# A helical minibinder on the surface of shikimate kinase

The binder covered a stretch of shikimate kinase from Desulforapulum autotrophicum that ran from one helix, across a short strand, to another helix and the loop beyond it. This surface mixed exposed hydrophobic side chains with lysines, acidic groups and open backbone. The 63-residue binder lay across it with two helices.

Target sequence: MDMKRKTNIVLIGMPAAGKSTIGVLLAKKLGLSFMDTDLVIQAREKKLLPEIIAQRGIDRFLELEERCLCSLGVTDSVIATGGSAVYSGQAMAALGGTGVLVYLETGLDALETRLSSLDSRGVVRSRGQSVADLYRERIPLYQKYADVTVPCGSMTPDQVLSTLMNIKQIVKG

Starting binder sequence: DEEERKLKEILFDIEYLVEFAIFLYNDGEISDEDLIAIYEFRDFIVELIDKFIAKRKKERKKQ

Here is the predicted structure of the unmutated complex.
């Protein structure tokens, strides 16, 4: 893949890191389309993510997610991914081949607040993992695959967008 | 149980509404502000329905 021909921006990060909101705002700023891969998976499977996990298990869900992410076939798009996408090296390679991988870094305290009061039902977990367990497990993976890391924990959405718009890998003529 | 199944079907339809809203946004029919509002609406309704389902399961287990 030719890095100079990357047309996508791929957002990775923990659940509740703001990938959808930041993604829509960024797509507007860059004049790009927007895609939310969790919704694509649900539409293809005709089931909610929690139902897929409950009925088929976490490993099967990760296989479905990998297949979806490897076959998106989109250009000129901001792609918001689920928090578990980073478990697939193949998905990261496919997404990184056509896009810049941006890690929206959010601190554990903020995540615990957001997840305890909001949508935790779509969070891919096994064997009663806590949010802290997931954080410690996934942070090294987000760091490993990210082309760019944005420390979002203390920033407003406008500040996050300003930071993103100053990054050469993201801004295109 | 039957009510729970119907509520989960409504949850799926709400999630699919957001996917359709993304299509409308990409097609230029709604604004980024509209799409964000639809996401916020989905999050609010999904949370309410999930809490209702959880409360019903808890009440049934007490009997």
């Amino acid at each position: 893949m030719d890095m100079k021909r990357k047309t996508n921006i791929v957002l990775i990060g923990m659940p509740a890191a703001g990938k959808s909101t930041i993604g829509v705002l960024l797509a507007k700023k860059l004049g790009l389309s927007f895609m939310d891969t969790d919704l694509v998976i649900q539409a293809r499977e005709k089931k909610l993510l929690p139902e897929i996990i409950a009925q088929r298990g976490i490993d099967r869900f990760l296989e479905l997610e990998e297949r979806c992410l490897c076959s998106l076939g989109v250009t000129d798009s901001v792609i918001a991914t689920g928090g578990s996408a980073v478990y697939s090296g193949q998905a990261m390679a496919a997404l990184g081949g056509t896009g810049v991988l941006v890690y929206l870094e959010t601190g554990l305290d903020a995540l615990e607040t957001r997840l305890s009061s909001l949508d935790s039902r779509g969070v891919v977990r096994s064997r009663g993992q806590s949010v802290a367990d997931l954080y410690r497990e996934r942070i090294p993976l987000y760091q490993k695959y990210a082309d760019v890391t944005v420390p979002c924990g203390s920033m407003t959405p406008d500040q996050v967008l300003s930071t993103l718009m100053n990054i050469k890998q993201i801004v295109k003529g | 149980d039957e009510e729970e199944r119907k509520l989960k079907e409504i949850l799926f339809d709400i999630e699919y509404l957001v996917e359709f809203a993304i299509f409308l946004y990409n097609d230029g029919e709604i604004s980024d502000e509209d799409l964000i509002a639809i996401y916020e609406f989905r999050d609010f309704i999904v949370e309410l329905i999930d809490k209702f389902i959880a409360k019903r399961k808890k009440e049934r287990k007490k009997q």

At the start, binder helix 1 ran from target L48 past L39 to the strand at S33 and F34. Binder helix 2 covered target S20, V24, L25 and K28. None of these binders was made or assayed, so every structure and binding outcome here is a prediction. Each variant was built from, and compared with, the best design up to that point, called the working design.

## Helix 2 and the contacts along helix 1

Variant 1 combined E15->A with D32->F and was predicted to bind far worse. Binder E15 had rested against target L39 and L48 and hydrogen-bonded to Q42, while binder D32 had formed a salt bridge with target K28. Neither replacement could supply those polar interactions, and the model found no reliable placement for the binder.

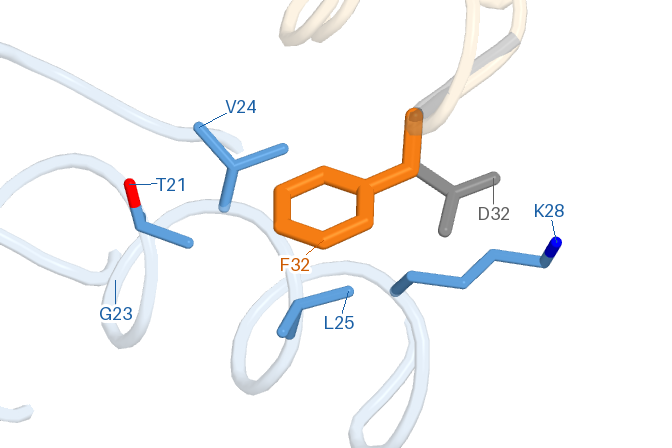
D32->F near target V24, L25 and K28, overlaid on the earlier pose, with the old side chain in gray, the new one in orange and target residues in blue. Dashes in these pictures mark polar contacts in a single prediction; a bond that most other predictions lack is treated as absent in the text.

With D32->A and I36->L, variant 2 came out ahead in the prediction. Binder A32 still touched target K28, so the salt bridge from that position was dispensable. Binder L36 kept the isoleucine's contacts with target V24 and L25 and also reached T21. Leucine branches farther from the backbone, which may have suited this patch, although the gain belonged to the pair. This became the working design.

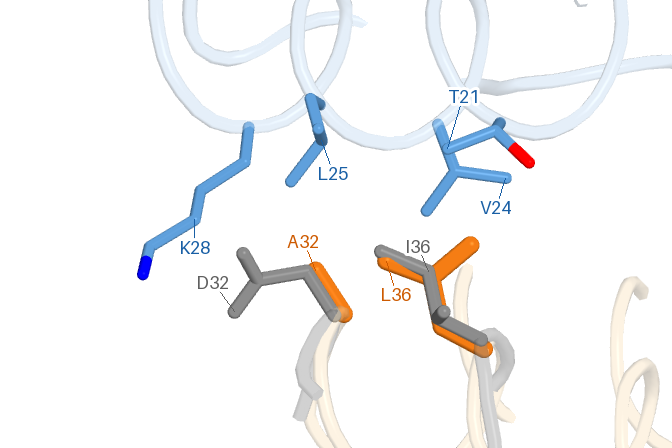
I36->L and D32->A beside target T21, V24, L25 and K28.

Variant 3 carried I22->F, E33->K, L36->I and D50->Y, and computed binding fell sharply. No dependable complex emerged. Binder E33 had formed a salt bridge with target K28, so a lysine there probably set like charges together. The other mutations put bulky rings where the binder had met target F34 and R121, and withdrew the leucine that reached target T21.

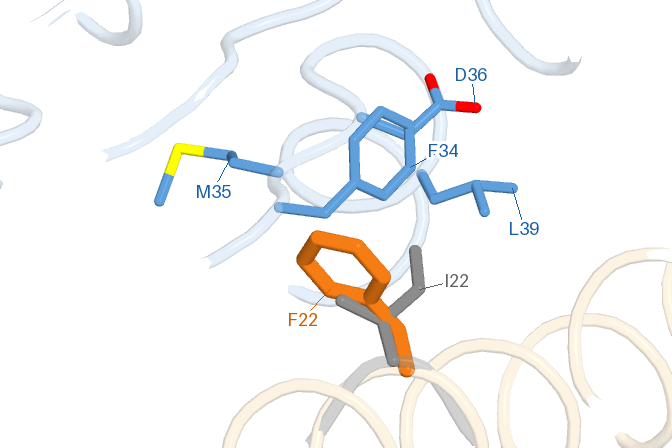
I22->F near target F34, D36 and L39, overlaid on the earlier pose.

F12->R and V18->A made up variant 4, which was predicted to bind worse. The ring of binder F12 had lain against target K46, K47 and L48. Arginine kept L48 and gained a salt bridge to target E51, but lost both lysines. Binder A18 only grazed target L39, and binder Y16 lost target A43. The new charge pair, and closer packing of binder E15 against target Q42, apparently did not repay the lost nonpolar contact.

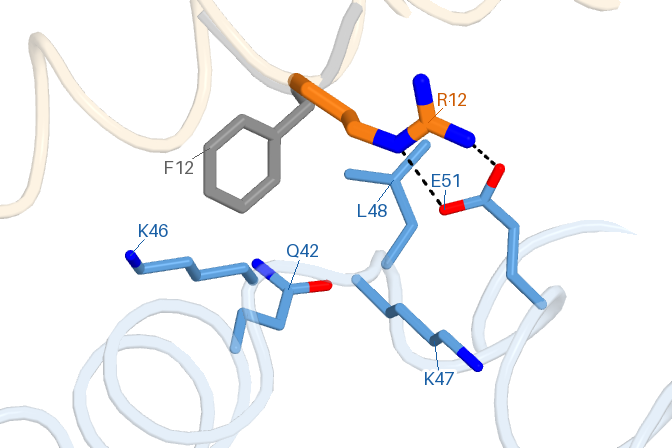
F12->R among target K46, K47, L48 and E51.

Variant 5, with E15->D, Y16->F, L36->A and Y39->F, came out far behind in the prediction. Its position on the target was uncertain. Phenylalanine lacked the hydroxyl through which binder Y39 had hydrogen-bonded to target D36, and alanine left little to cover target T21, V24 and L25. The side chain reaching target Q42 was also shortened, and the ring beside target A43 lost its hydroxyl.

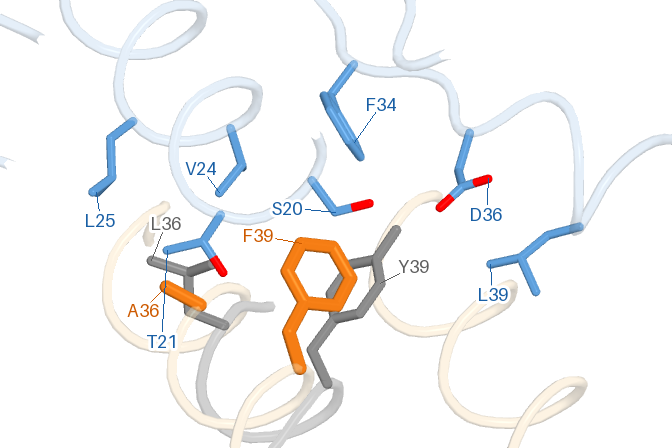
Y39->F and L36->A near target S20, V24, F34 and D36.

Computed binding dropped steeply for variant 6, which paired F12->E with E19->D. The binder no longer settled into a clear pose. Glutamate might have seemed a match for target K46 and K47, but it offered no broad face for their carbon chains or for L48. At binder position 19, aspartate had less reach toward target L39 and drew its charge closer to the helix.

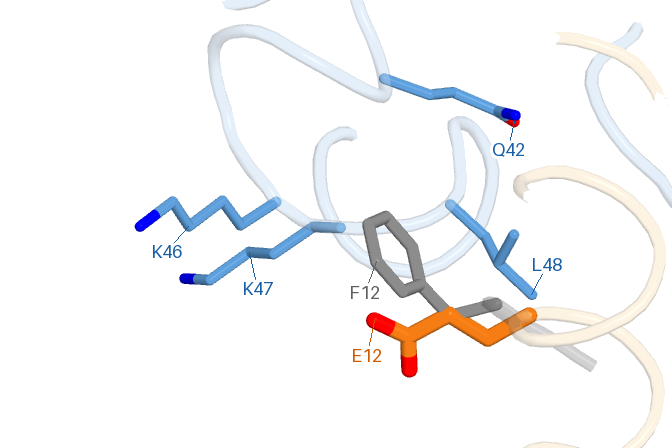
F12->E beside target Q42, K46, K47 and L48.

## The strand and its neighboring helices

Variant 7 introduced K8->I, E19->L, F23->E and Y25->F, and was predicted to bind better. Binder I8 rested against target E51, which the lysine had only brushed. Binder L19 gave target L39 a hydrophobic partner in place of an acid. Binder F25 gave up the tyrosine's hydrogen bonds to the backbone of target K28 and L32, but packed against A27 and K28 as well as F34. Position 23 stayed clear of the target, and binder V46 lost its contact with target R121.

Better nonpolar matching along helix 1 was a plausible reason, though no single mutation could be credited. All four were carried into the working design.

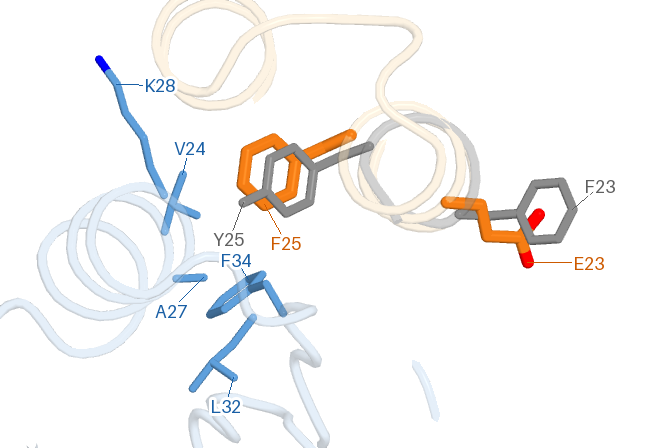
Y25->F and F23->E, shown with target A27, K28, L32 and F34.

N26->V with Y39->R left variant 8 far behind in the prediction. Binder N26 had touched target S33 and hydrogen-bonded to the backbone of F34, a bond that a valine side chain cannot make. Arginine could in principle have paired with target D36, but lacked the ring that binder Y39 had set against target S20 and F34. No convincing complex was modelled.

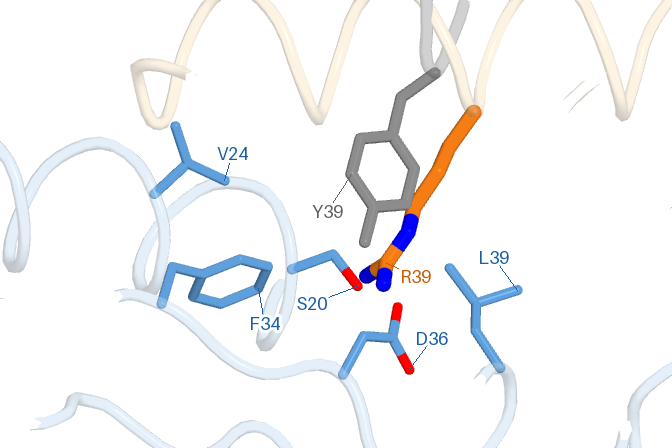
Y39->R near target S20, F34 and D36, overlaid on the earlier pose.

Variant 9 brought together F12->Y, V18->A, N26->A and D50->H, and was predicted to bind much worse. It had no trustworthy pose. Binder A26 could not bond to the target strand through its side chain, H50 lacked the negative charge that had paired with target R121, and A18 offered less to target L39. Among these losses, the effect of adding a hydroxyl at binder position 12 could not be read.

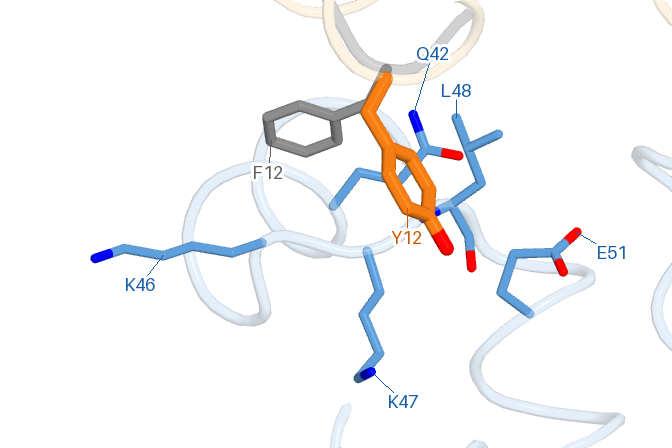
F12->Y beside target K46, K47 and L48, overlaid on the earlier pose.

For variant 10, the mutations were E15->D, Y16->K, L19->Y and L36->A, and computed binding went down. Binder D15 kept target L39 and the hydrogen bond to Q42, but no longer reached L48. Binder K16 lost target A43, while Y19 spread over target L39, V40 and A43. Binder A36 scarcely met target V24 and left T21 and L25, and F25 slipped from target K28. New contacts from binder F12 to target Q42 and from Y39 to target V24 did not appear to compensate.

This variant held a pose with E15->D and L36->A, which hinted that Y16->F or Y39->F had contributed to the larger drop in variant 5, although the backgrounds differed.

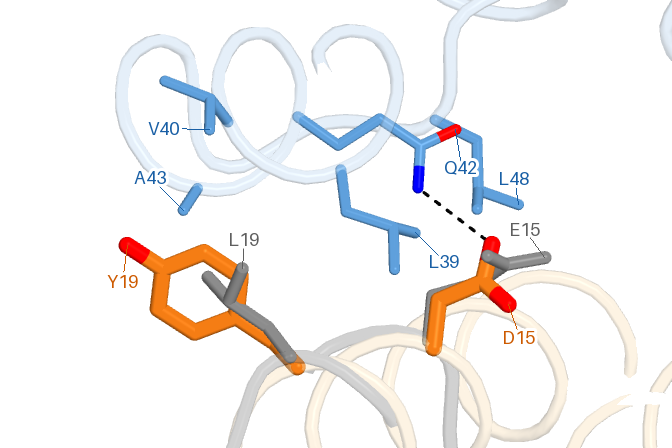
E15->D and L19->Y beside target L39, V40, Q42, A43 and L48.

Variant 11 made two aspartate mutations, N26->D and L36->D, and computed binding went far down. The model could not place it with any certainty. Aspartate resembles asparagine in shape but cannot donate a hydrogen bond, which may have mattered at the backbone of target F34. At binder position 36, it also brought a charge to the hydrophobic surface of target V24 and L25.

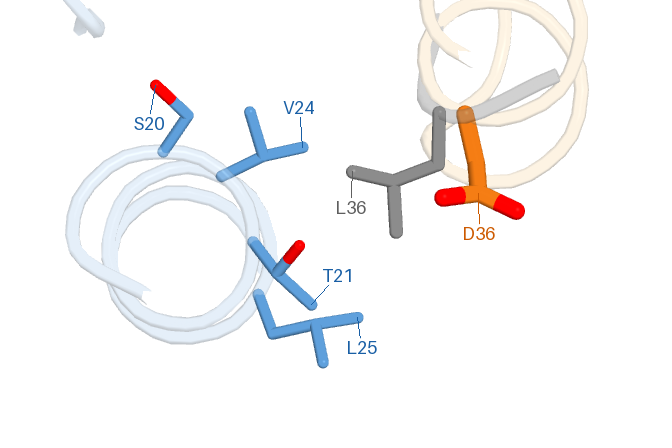
L36->D near target T21, V24 and L25, overlaid on the earlier pose.

The pair E15->V and L19->Y put variant 12 far behind in the prediction. No clear binding geometry remained. Since tyrosine at binder position 19 had been accommodated in variant 10, valine was the likelier cause. It could not hydrogen-bond to target Q42, as both glutamate and aspartate had done.

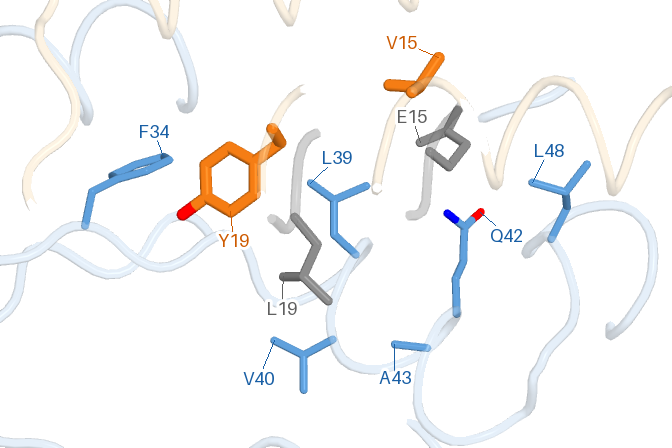
L19->Y and E15->V near target L39, Q42 and A43, overlaid on the earlier pose.

Variant 13 changed two neighbors, F25->L and N26->H, and was predicted to bind far worse. Leucine offered less surface than the ring that had met target A27, K28 and F34. Histidine can form hydrogen bonds, but its bulkier ring may not have matched the asparagine's geometry at the strand. The resulting pose was too uncertain to tell.

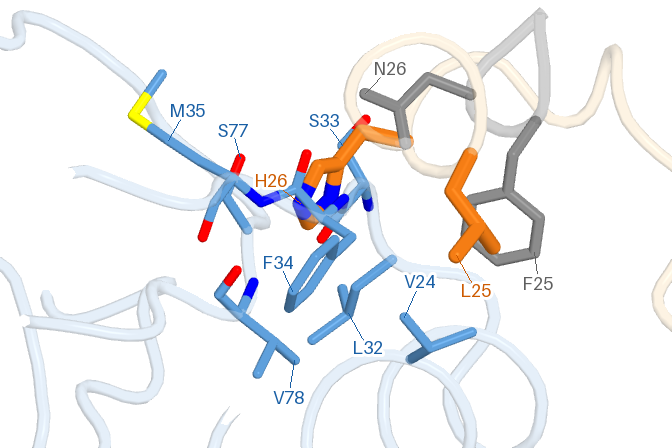
N26->H and F25->L near target L32, S33 and F34, overlaid on the earlier pose.

Computed binding also plunged with N26->V and E33->Q in variant 14. Its placement was unreliable. These mutations barely altered side-chain size, yet removed the groups that had hydrogen-bonded to the backbone of target F34 and formed the salt bridge to target K28. That suggested that one or both polar anchors mattered.

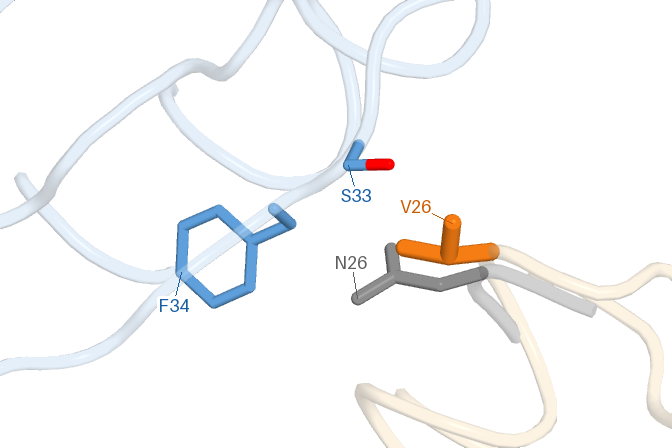
N26->V beside target S33 and F34, overlaid on the earlier pose.

## The patches around target V24, L39 and L48

Variant 15 combined F12->H, N26->L, L35->Y and L36->W, and came out far behind in the prediction. The binder found no well-defined seat. Binder L35 and L36 had both lain against target V24, and two large rings may have crowded that patch. The variant also lost the amide at the strand and put a smaller, more polar ring beside target L48, so crowding was only one candidate.

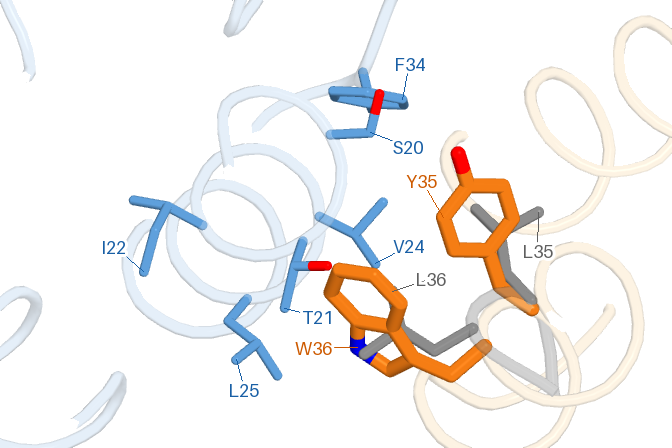
L36->W and L35->Y near target T21, V24 and L25, overlaid on the earlier pose.

Variant 16, carrying E15->Q and L35->V, was predicted to bind much worse. It too lacked a credible pose. Glutamine could in principle still have hydrogen-bonded to target Q42, so the earlier contacts did not readily explain so large a drop. The lost charge may have mattered, or valine, shorter and less suited to a helix, may have covered target V24 poorly.

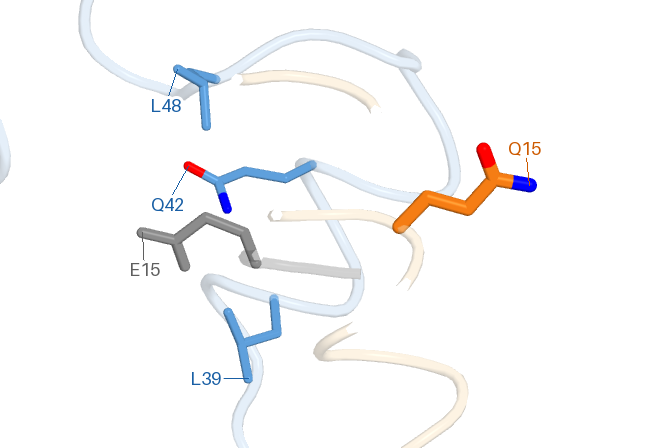
E15->Q near target L39, Q42 and L48, overlaid on the earlier pose.

With L11->Y, V18->A, L19->I and E47->N, computed binding went down for variant 17. Binder Y11 and I19 kept their respective contacts with target L48 and L39, but A18 again hardly reached L39. Binder N47 lost the glutamate's faint contact with target L118. Binder I8, F12 and Y16 also parted from target E51, K47 and A43, respectively. As in variant 4, the smaller residue at 18 may have loosened the seating of helix 1.

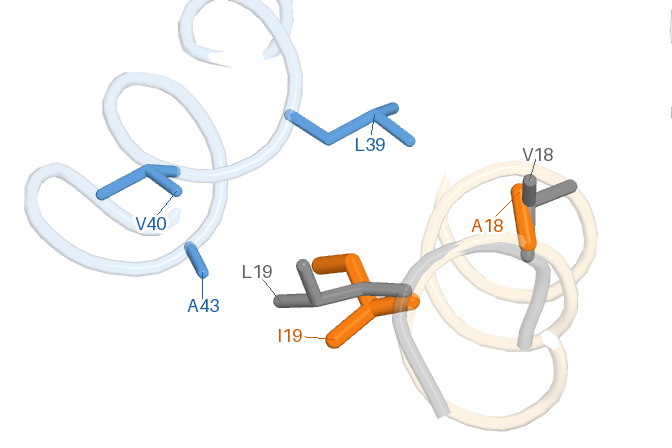
L19->I and V18->A beside target L39, V40 and A43.

Variant 18 contained L11->R, I22->V, A37->E and D50->G, and came out about level in the prediction. Binder R11 still lay against target L48, presumably through its carbon chain, and V22 still met target F34. Position 37 remained off the interface. Binder G50 lost the salt bridge to target R121 and only skimmed S120, while binder E15 lost target L39. These losses seemed affordable, unless another mutation offset them. The working design was kept.

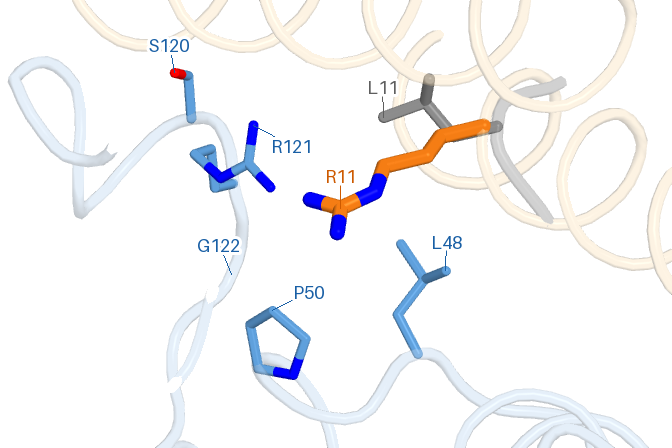
L11->R near target L48, P50 and R121.

## The whole interface

The best design was variant 7, which carried K8->I, E19->L, F23->E, Y25->F, D32->A and I36->L. It was predicted to bind far better than the starting design, and its interface was modelled with confidence.

Final binder sequence: DEEERKLIEILFDIEYLVLFAIELFNDGEISAEDLLAIYEFRDFIVELIDKFIAKRKKERKKQ

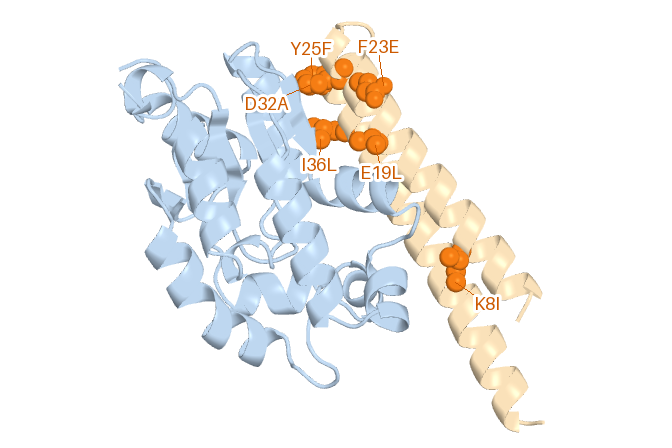
The final complex, with the target in pale blue, the binder in pale orange and the side chains that differ from the start as orange spheres.

Because mutations always came in groups, preferences at single positions remained inferences. The predictions favored a hydrophobic track on the binder: F12 against target K46, K47 and L48, V18 and L19 against target L39, F25 against target A27, K28 and F34, and L35 and L36 over the patch around target V24.

They also favored keeping particular polar partners: binder E15 for target Q42, N26 for the backbone of target F34, Y39 for target D36, and E33 for target K28. Every variant that replaced N26, E33 or Y39 was predicted to bind far worse. Binder positions 11, 37 and 50 looked more flexible, as did valine at 22, and a small residue sufficed at 32.

The predictions argued against charge at binder position 12, alanine at 18, and tiny, charged or very bulky side chains at 36. Overall, they favored well-fitted nonpolar side chains with hydrogen-bonding groups retained at the target's strand, Q42 and D36.